# Editing a minibinder against a Listeria PRD domain-containing protein

The binder covers a surface of helices and neighbouring loops on a PRD domain-containing protein from Listeria. This patch mixes hydrophobic side chains with histidines and several acidic residues. The binder, a 77-residue helical miniprotein, meets it mainly through its first and third helices.

Target sequence: MSFETDWQMISERSGDAMFFEKVMKKAKTEAEHDGIFLEPAQELGLASHVAAMIRRGREGEMFTIEDKALFDEVSLDSLYLAARICGMVSGIHEDEKYLLSIHFETAKLN

Starting binder sequence: MASAIRRLLRFLRRALKGLQDGESLDSVIRQFTEDFEDVLDEIENEELREYLEFLLKIYTALIEEAAERRRRRRRRR

Folding the sequences together gives this model.
């Protein structure tokens, strides 16, 4: 299955394809500015997460984390980058940044 | 518990190193999956476990992609 086919499906699942593309363009640009370059599989994984996050905001589904200590060793730059991207999405809990940050932290291993 | 995410990243790093060292893709994936699932068993929050299962798919795809890149590099010799 091609990257483009997967991307199209993800974009549609977000419930707002134009906004999804805007968020993904920003996420990629901000990550690259910080020296983080996503490989294709990582980009699709981030896209799938962002689409789900946009959907949660639209549907009023709050995702919170009780044990934030699980994320204590995520780099502050990954967390702050994630927070900036989460800040674009209406209707989500600020805890989303912890989950999103894993994608950026993972990409540092490239 | 405080290092759960760090452990998952370490498992990924080890899997990628194993490929570099000549371990088979099947062996590396099996070991990585087993280690990752041990961490999942420690997580009580169901929503977080579901997310980590999604992350396992992403990490597995990343390992497979790395193996393919190594195969392509060998072809260029």
């Amino acid at each position: 299955m091609s990257f483009e086919t997967d991307w199209q499906m993800i974009s549609e699942r977000s419930g707002d394809a134009m906004f999804f593309e805007k968020v993904m363009k920003k996420a990629k640009t901000e990550a690259e500015h910080d020296g983080i370059f996503l490989e294709p599989a990582q980009e699709l994984g981030l896209a799938s997460h962002v689409a789900a996050m946009i959907r949660r905001g639209r549907e009023g589904e709050m995702f919170t984390i009780e044990d934030k200590a699980l994320f204590d060793e995520v780099s502050l730059d990954s967390l702050y980058l994630a927070a900036r991207i989460c800040g674009m999405v209406s209707g989500i809990h600020e805890d989303e940044k912890y989950l999103l940050s894993i994608h950026f932290e993972t990409a540092k291993l490239n | 518990m405080a290092s759960a995410i760090r452990r998952l990243l370490r498992f990924l790093r080890r899997a990628l190193k194993g490929l570099q060292d000549g371990e088979s893709l099947d062996s590396v994936i099996r070991q990585f999956t087993e280690d990752f699932e041990d961490v999942l068993d420690e997580i009580e929050n169901e929503e977080l476990r579901e997310y980590l299962e999604f992350l396992l798919k992403i990490y597995t795809a990343l390992i497979e992609e790395a193996a393919e890149r190594r195969r392509r590099r060998r072809r260029r010799r």

Nothing here is measured: all structures and effects on binding are computed. Each step edits the parent sequence, meaning the best design so far. Residues belong to the binder unless identified as the target's.

## Step 1

Q: Met1, in the opening loop, has no steady target contact. Is a colleague right that tyrosine in place of Met1 weakens predicted binding?

A: Yes, greatly, and the edit is dropped. The variant cannot be placed reliably on the target, which the contacts do not explain.

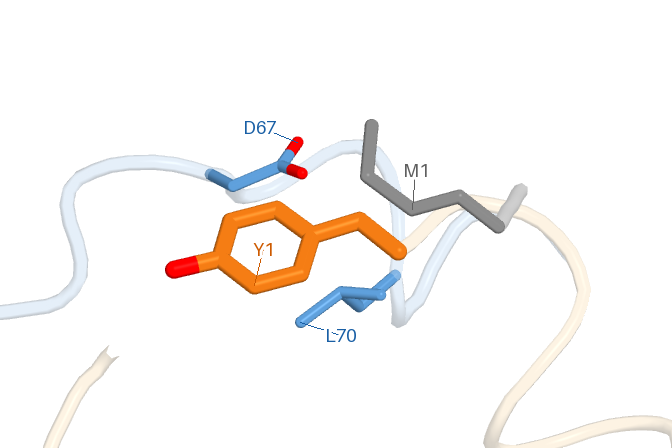
Tyrosine (orange) in place of Met1 (gray), laid onto the parent's pose, with target Asp67 and Leu70 (blue). In every panel, a dashed line is a polar contact in that particular model; a bond that most other predictions lack is treated as absent in the text.

## Step 2

Q: Ser27, on helix 2, makes no lasting contact with the target. How does aspartate in place of Ser27 affect the bound state?

A: The modelled bound state is stabilised, and the edit is kept. Asp27 also stays off the target, but Ser3 now rests against target Leu70, and Ile5 forms a backbone-to-backbone hydrogen bond with that leucine. The benefit is presumably indirect.

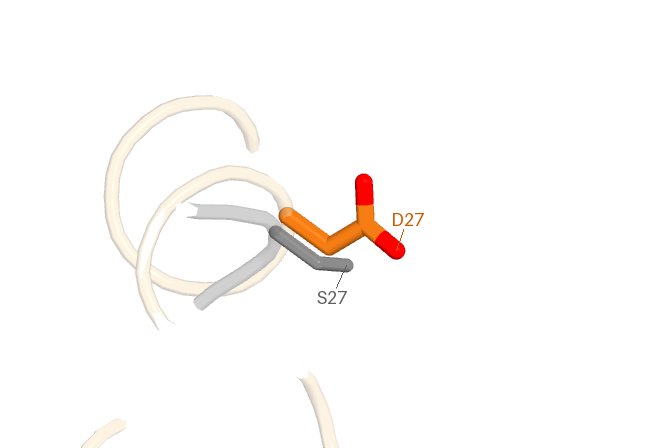
Aspartate in place of Ser27, with no target residue near enough to draw.

## Step 3

Q: Tyr51, on helix 3, hydrogen-bonds to the target's His49, His103 and Leu99 backbone, and lies against target His49, Leu99 and Ile102. Is predicted binding worse or better with leucine in place of Tyr51?

A: Far worse, so tyrosine stays. No dependable complex emerges. Leucine offers neither a hydroxyl nor an aromatic ring, and this partly polar, partly hydrophobic site probably uses both.

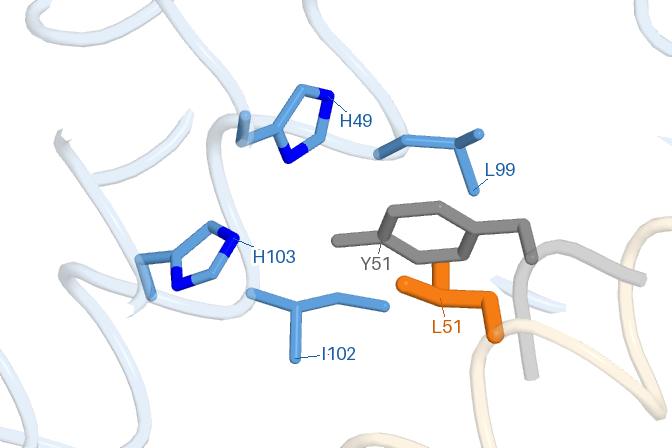
Leucine in place of Tyr51, with target His49, Leu99, Ile102 and His103.

## Step 4

Q: Leu12, on helix 1, sits against target Leu109. In the model, does lysine in place of Leu12 tighten or loosen the complex?

A: It loosens the modelled complex severely and is discarded. The binder's placement becomes uncertain, plausibly because a charged side chain is a poor partner for the target's leucine.

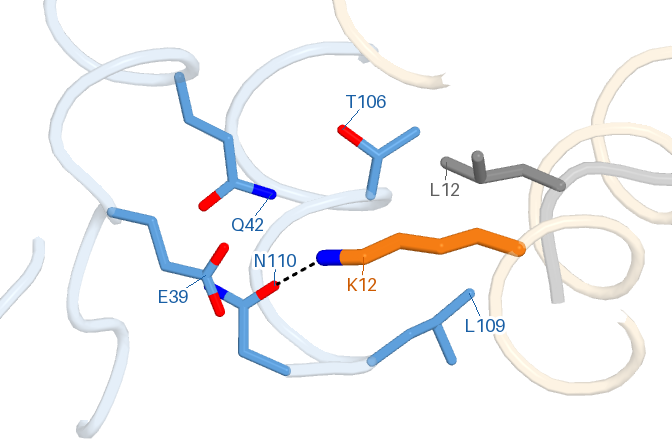
Lysine in place of Leu12, with target Glu39, Gln42, Thr106, Leu109 and Asn110.

## Step 5

Q: This step puts proline in place of Ser3, valine in place of both Thr33 and Leu55, and lysine in place of Glu64. Ser3, in the opening loop, touches target Leu70 and hydrogen-bonds to its backbone, while Leu55, on helix 3, meets target Ile102. Thr33 (helix 2) and Glu64 (helix 3) lack steady target contacts. Do these edits leave binding intact?

A: No, predicted binding is badly impaired, and none is kept. No clear binding arrangement remains. Thinner packing against target Ile102 could contribute, but no single edit can be blamed.

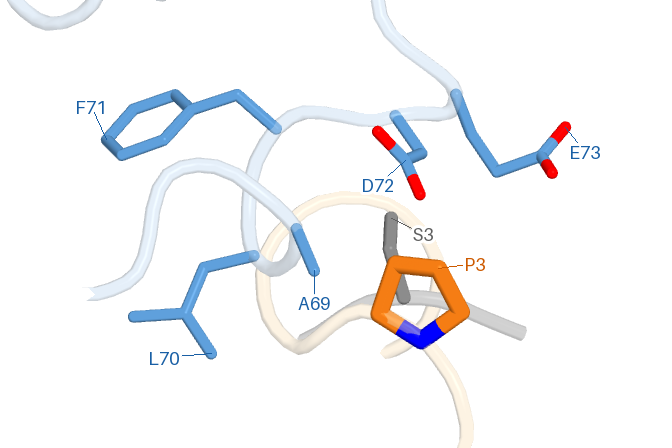
Proline in place of Ser3, with target Ala69 through Glu73.

## Step 6

Q: Leu48, on helix 3, grazes target Phe63, Leu70, Phe71 and Leu99. A colleague expects poorer binding with phenylalanine in place of Leu48. Do you agree?

A: Yes, predicted binding is far poorer, and the parent sequence stands. The variant finds no convincing fit. The surroundings are hydrophobic, but may not accommodate a larger, rigid ring.

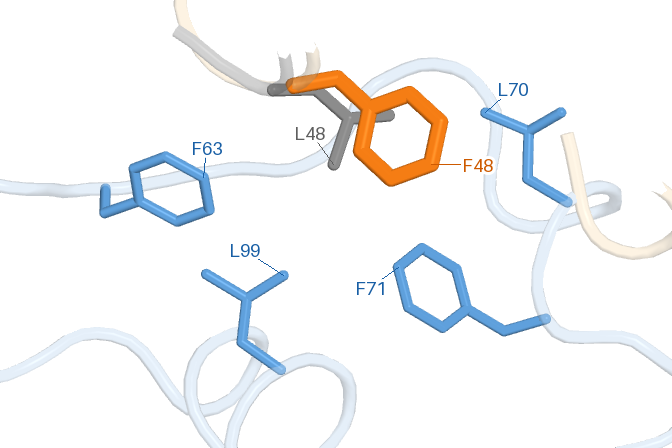
Phenylalanine in place of Leu48, laid onto the parent's pose, with target Phe63, Leu70, Phe71 and Leu99.

## Step 7

Q: Ala4, early in helix 1, rests on target Leu70. How would you characterise the impact of arginine in place of Ala4?

A: The computed bound state is strongly destabilised, so alanine stays. New contacts cannot be assigned with confidence. A long, charged side chain probably fits poorly where a methyl group meets leucine.

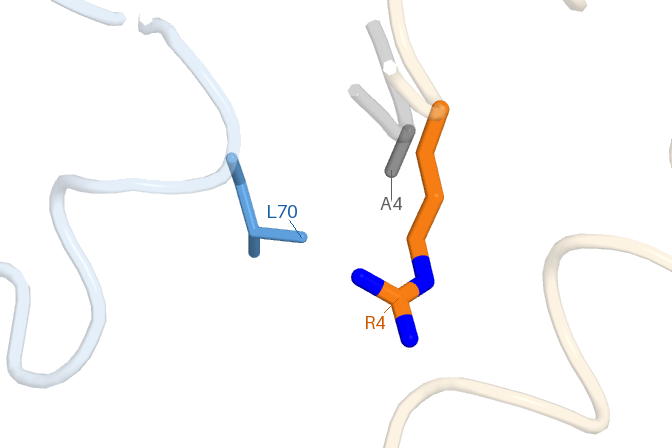
Arginine in place of Ala4, with target Leu70.

## Step 8

Q: Tyr59, on helix 3, leans on target Thr106 and hydrogen-bonds to it. Is predicted binding worse or better with leucine in place of Tyr59?

A: Much worse, and the edit is dropped. The binder has no reliable position on the target. A branched, wholly nonpolar side chain may suit this spot poorly, though that does not prove the hydrogen bond essential.

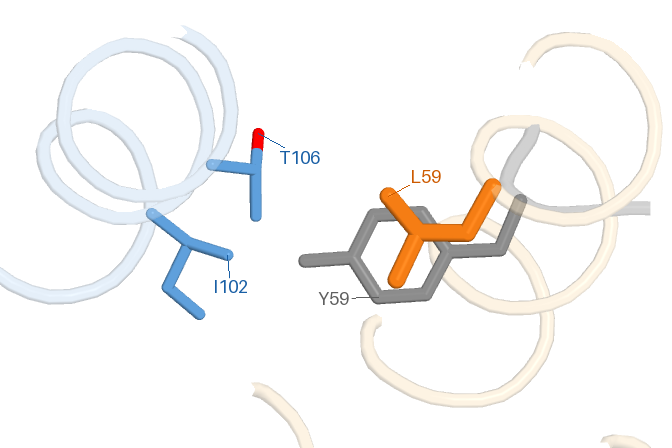
Leucine in place of Tyr59, with target Ile102 and Thr106.

## Step 9

Q: Arg6, on helix 1, lies against target Glu73 and forms a salt bridge with it. Does methionine in place of Arg6 tighten or loosen the modelled complex?

A: It tightens the modelled complex and joins the parent sequence. Met6 touches both Glu73 and Val74 of the target. Ser3 gains packing on target Asp72 and a hydrogen bond to its backbone, and Ile5 settles against target Leu70, while Tyr51 loses contact with target Ile102. Broader packing along this loop seems to outweigh the salt bridge.

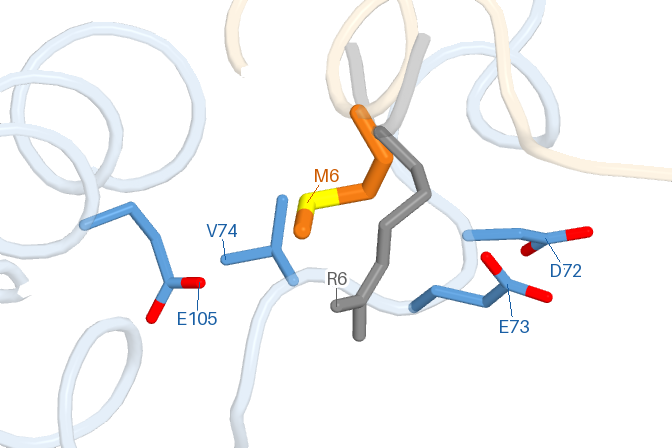
Methionine in place of Arg6, with target Asp72, Glu73, Val74 and Glu105.

## Step 10

Q: Ala15, on helix 1, has no steady partner on the target. Does glycine in place of Ala15 leave binding intact?

A: Yes, predicted binding is essentially untouched, and the edit is not adopted. Gly15 has no partner either, which probably explains the indifference.

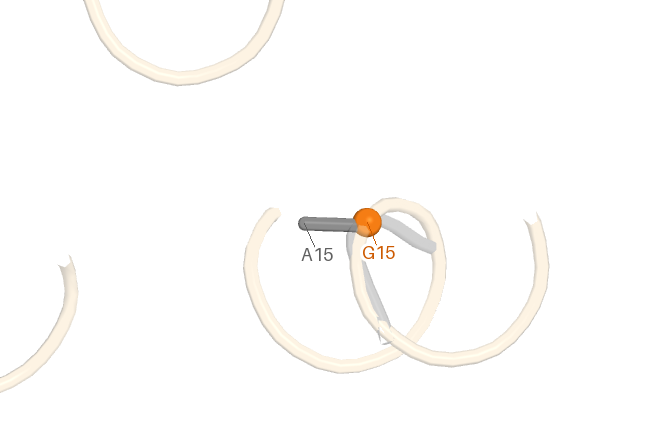
Glycine in place of Ala15, with no target residue near enough to draw.

## Step 11

Q: Arg69, on helix 3, forms a salt bridge with target Glu39. Is it true, as a colleague thinks, that phenylalanine in place of Arg69 weakens binding?

A: Yes, the predicted loss is large, so arginine stays. The complex becomes poorly defined. Phenylalanine cannot pair with a carboxylate, and that pairing may help hold this end of the helix.

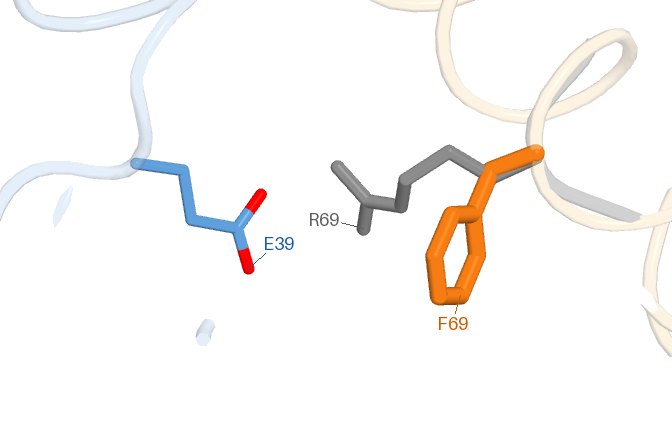
Phenylalanine in place of Arg69, laid onto the parent's pose, with target Glu39.

## Step 12

Q: Leu9, on helix 1, contacts target Glu105 and Thr106. What does isoleucine in place of Leu9 do to the bound state?

A: The modelled bound state is greatly stabilised, and the edit is kept. Ile9 contacts target Glu105 and Leu109, and Met6 now reaches that glutamate too, although Tyr51 loses its hydrogen bond to the target's Leu99 backbone. Leucine and isoleucine are the same size, so the gain likely reflects shape, with the different branching favouring the hydrophobic target Leu109.

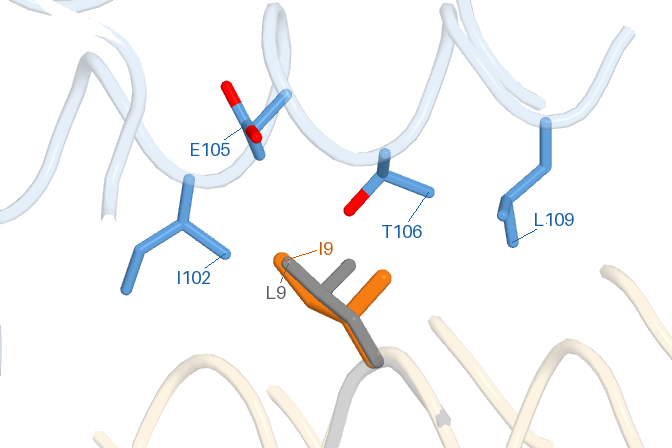
Isoleucine in place of Leu9, with target Ile102, Glu105, Thr106 and Leu109.

## Step 13

Q: Leu48, on helix 3, now sits against target Phe63. Is predicted binding worse or better with valine in place of Leu48?

A: Worse, so leucine stays. Val48 only brushes target Phe63, Ile65 and Leu70, though Ile5 gains contact with target Val74. Valine seems too short where phenylalanine seems too bulky.

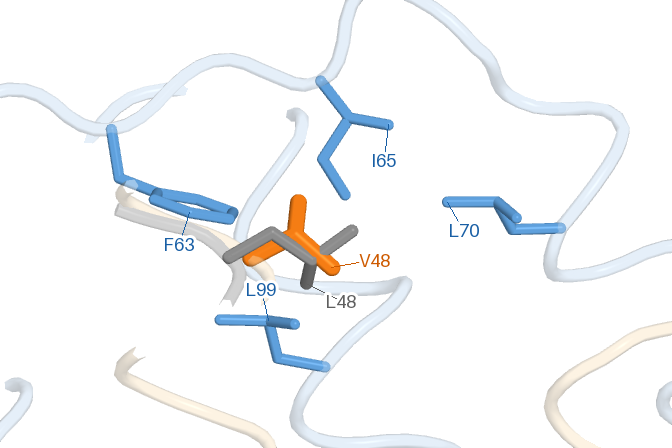
Valine in place of Leu48, with target Phe63, Ile65, Leu70 and Leu99.

## Step 14

Q: Arg13, on helix 1, lies along target Leu109. In the model, does lysine in place of Arg13 tighten or loosen the complex?

A: Neither; predicted binding is about the same, and the parent sequence stands. Lys13 keeps the contact, and Arg10 gains a salt bridge with target Glu73. The hydrocarbon stem of either side chain can probably cover the leucine.

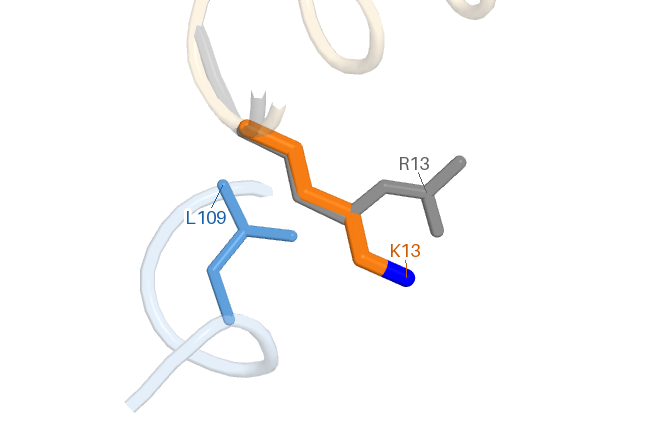
Lysine in place of Arg13, with target Leu109.

## Step 15

Q: This step puts arginine in place of Gly18, aspartate in place of Asn45, lysine in place of Arg49 and threonine in place of Leu62. Gly18 (helix 1) and Arg49 (helix 3) lack steady target contacts. Asn45, in a loop, skims target Glu66, and Leu62, on helix 3, covers target Ala41 and Gln42. Does binding stay intact?

A: Yes, predicted binding improves, and all four edits are kept. Asp45 meets target Glu66 and hydrogen-bonds to its backbone despite their like charges. Thr62 only grazes the leucine's former partners, while Arg18 and Lys49 stay off the target. Leu48 shifts from target Phe63 to Phe71, and Glu65 gains contact with target Pro40 while nearing the like-charged target Glu39. The new hydrogen bond may help, but the credit cannot be divided.

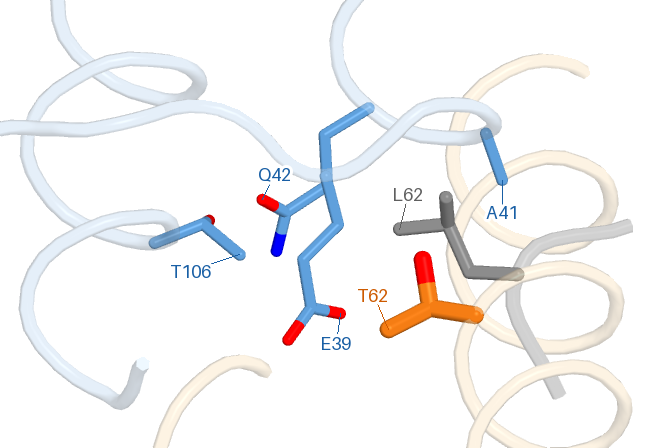
Threonine in place of Leu62, with target Glu39, Ala41, Gln42 and Thr106.

## Step 16

Q: The edits are methionine in place of Ala2, proline in place of Ser3, glycine in place of Glu47 and serine in place of Tyr59. In the opening loop, Ala2 brushes target Glu73, while Ser3 touches target Asp72 and hydrogen-bonds to the backbones of target Leu70 and Asp72. On helix 3, Glu47 rests on target Phe63 near target Glu61, and Tyr59 still engages target Thr106. Is a colleague right to expect poorer binding?

A: No, predicted binding is comparable, and the parent sequence is retained. Pro3 lies against target Asp72 and Glu73, Met2 skims target Glu73, and Gly47 skims target Phe63. Ser59 has no steady contact, while Thr62 gains packing on target Gln42. The hydrogen bonds of Ser3 and Tyr59 appear dispensable in this combination, although the edits may offset one another.

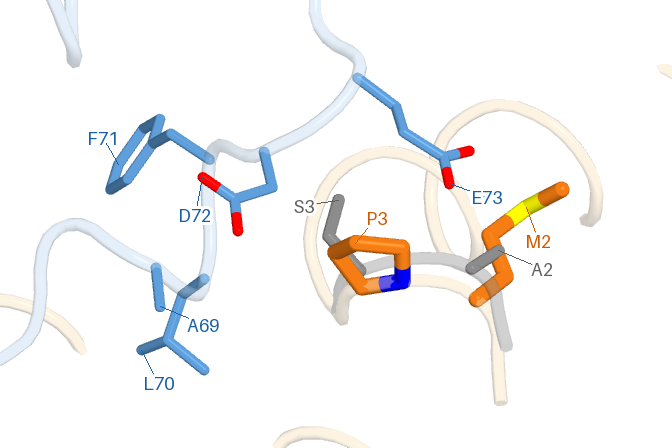
Proline in place of Ser3 and methionine in place of Ala2, with target Ala69 through Glu73.

## Step 17

Q: The edits are phenylalanine in place of Met1, glutamine in place of Arg13, arginine in place of Glu47 and lysine in place of Leu48. Met1 grazes target Glu73, and the other three rest on target Leu109, Phe63 and Phe71, respectively. How is the bound state affected?

A: The computed bound state is heavily destabilised, and none of the edits is kept. No trustworthy arrangement results. Placing the charge of Lys48 among hydrophobic residues is a plausible cause, but this step does not isolate it.

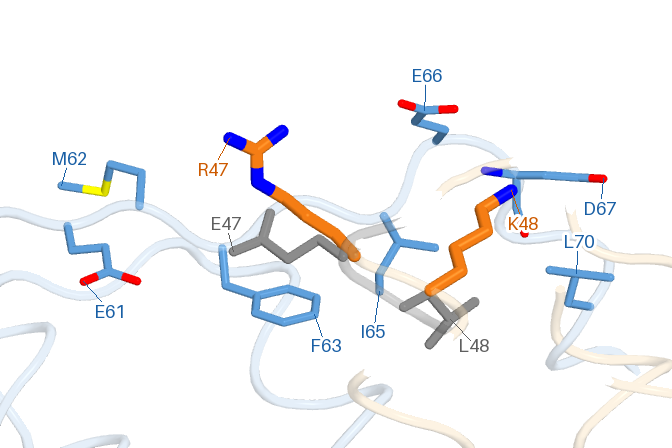
Arginine in place of Glu47 and lysine in place of Leu48, laid onto the parent's pose, with target residues including Glu61, Phe63, Glu66 and Leu70.

## What this target wants from a binder

The best design comes from step 15 and is predicted to bind far better than the start. Its new residues are Met6, Ile9, Arg18, Asp27, Asp45, Lys49 and Thr62.

Final binder sequence: MASAIMRLIRFLRRALKRLQDGESLDDVIRQFTEDFEDVLDEIEDEELKEYLEFLLKIYTATIEEAAERRRRRRRRR

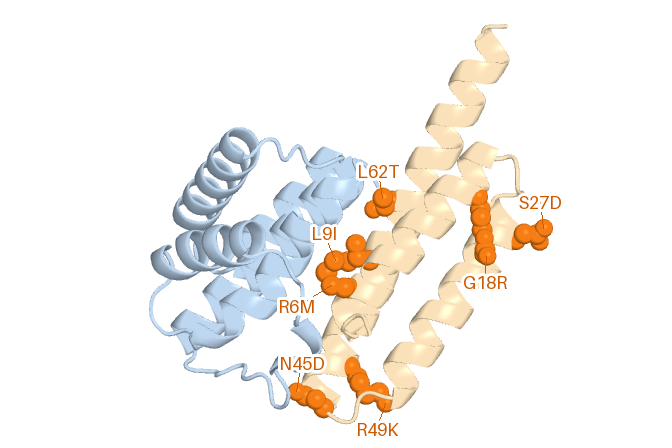
The whole final complex, with the target pale blue, the binder pale orange and side chains that differ from the start as orange spheres.

On helix 1, the predictions favour a nonpolar face: small Ala4 against target Leu70, Ile5 against target Leu70, Phe71 and Ile102, flexible Met6 reaching target Val74, and Ile9 and Leu12 on target Leu109. Position 13 accepts arginine or lysine.

On helix 3, they favour a leucine-sized hydrophobic residue at 48, tyrosine at 51 for target His49 and His103, and arginine at 69 for target Glu39. Phe54, Leu55 and Ile58 add packing but are not tested individually. Position 59 takes tyrosine, or serine alongside other edits, yet fares badly with leucine.

The predictions argue against positive charge at positions 4 and 12, resizing Leu48, and swapping Tyr51 or Arg69 for purely nonpolar residues. Positions without steady contacts also deserve care, since edits at 1 and 27 both shift predicted binding.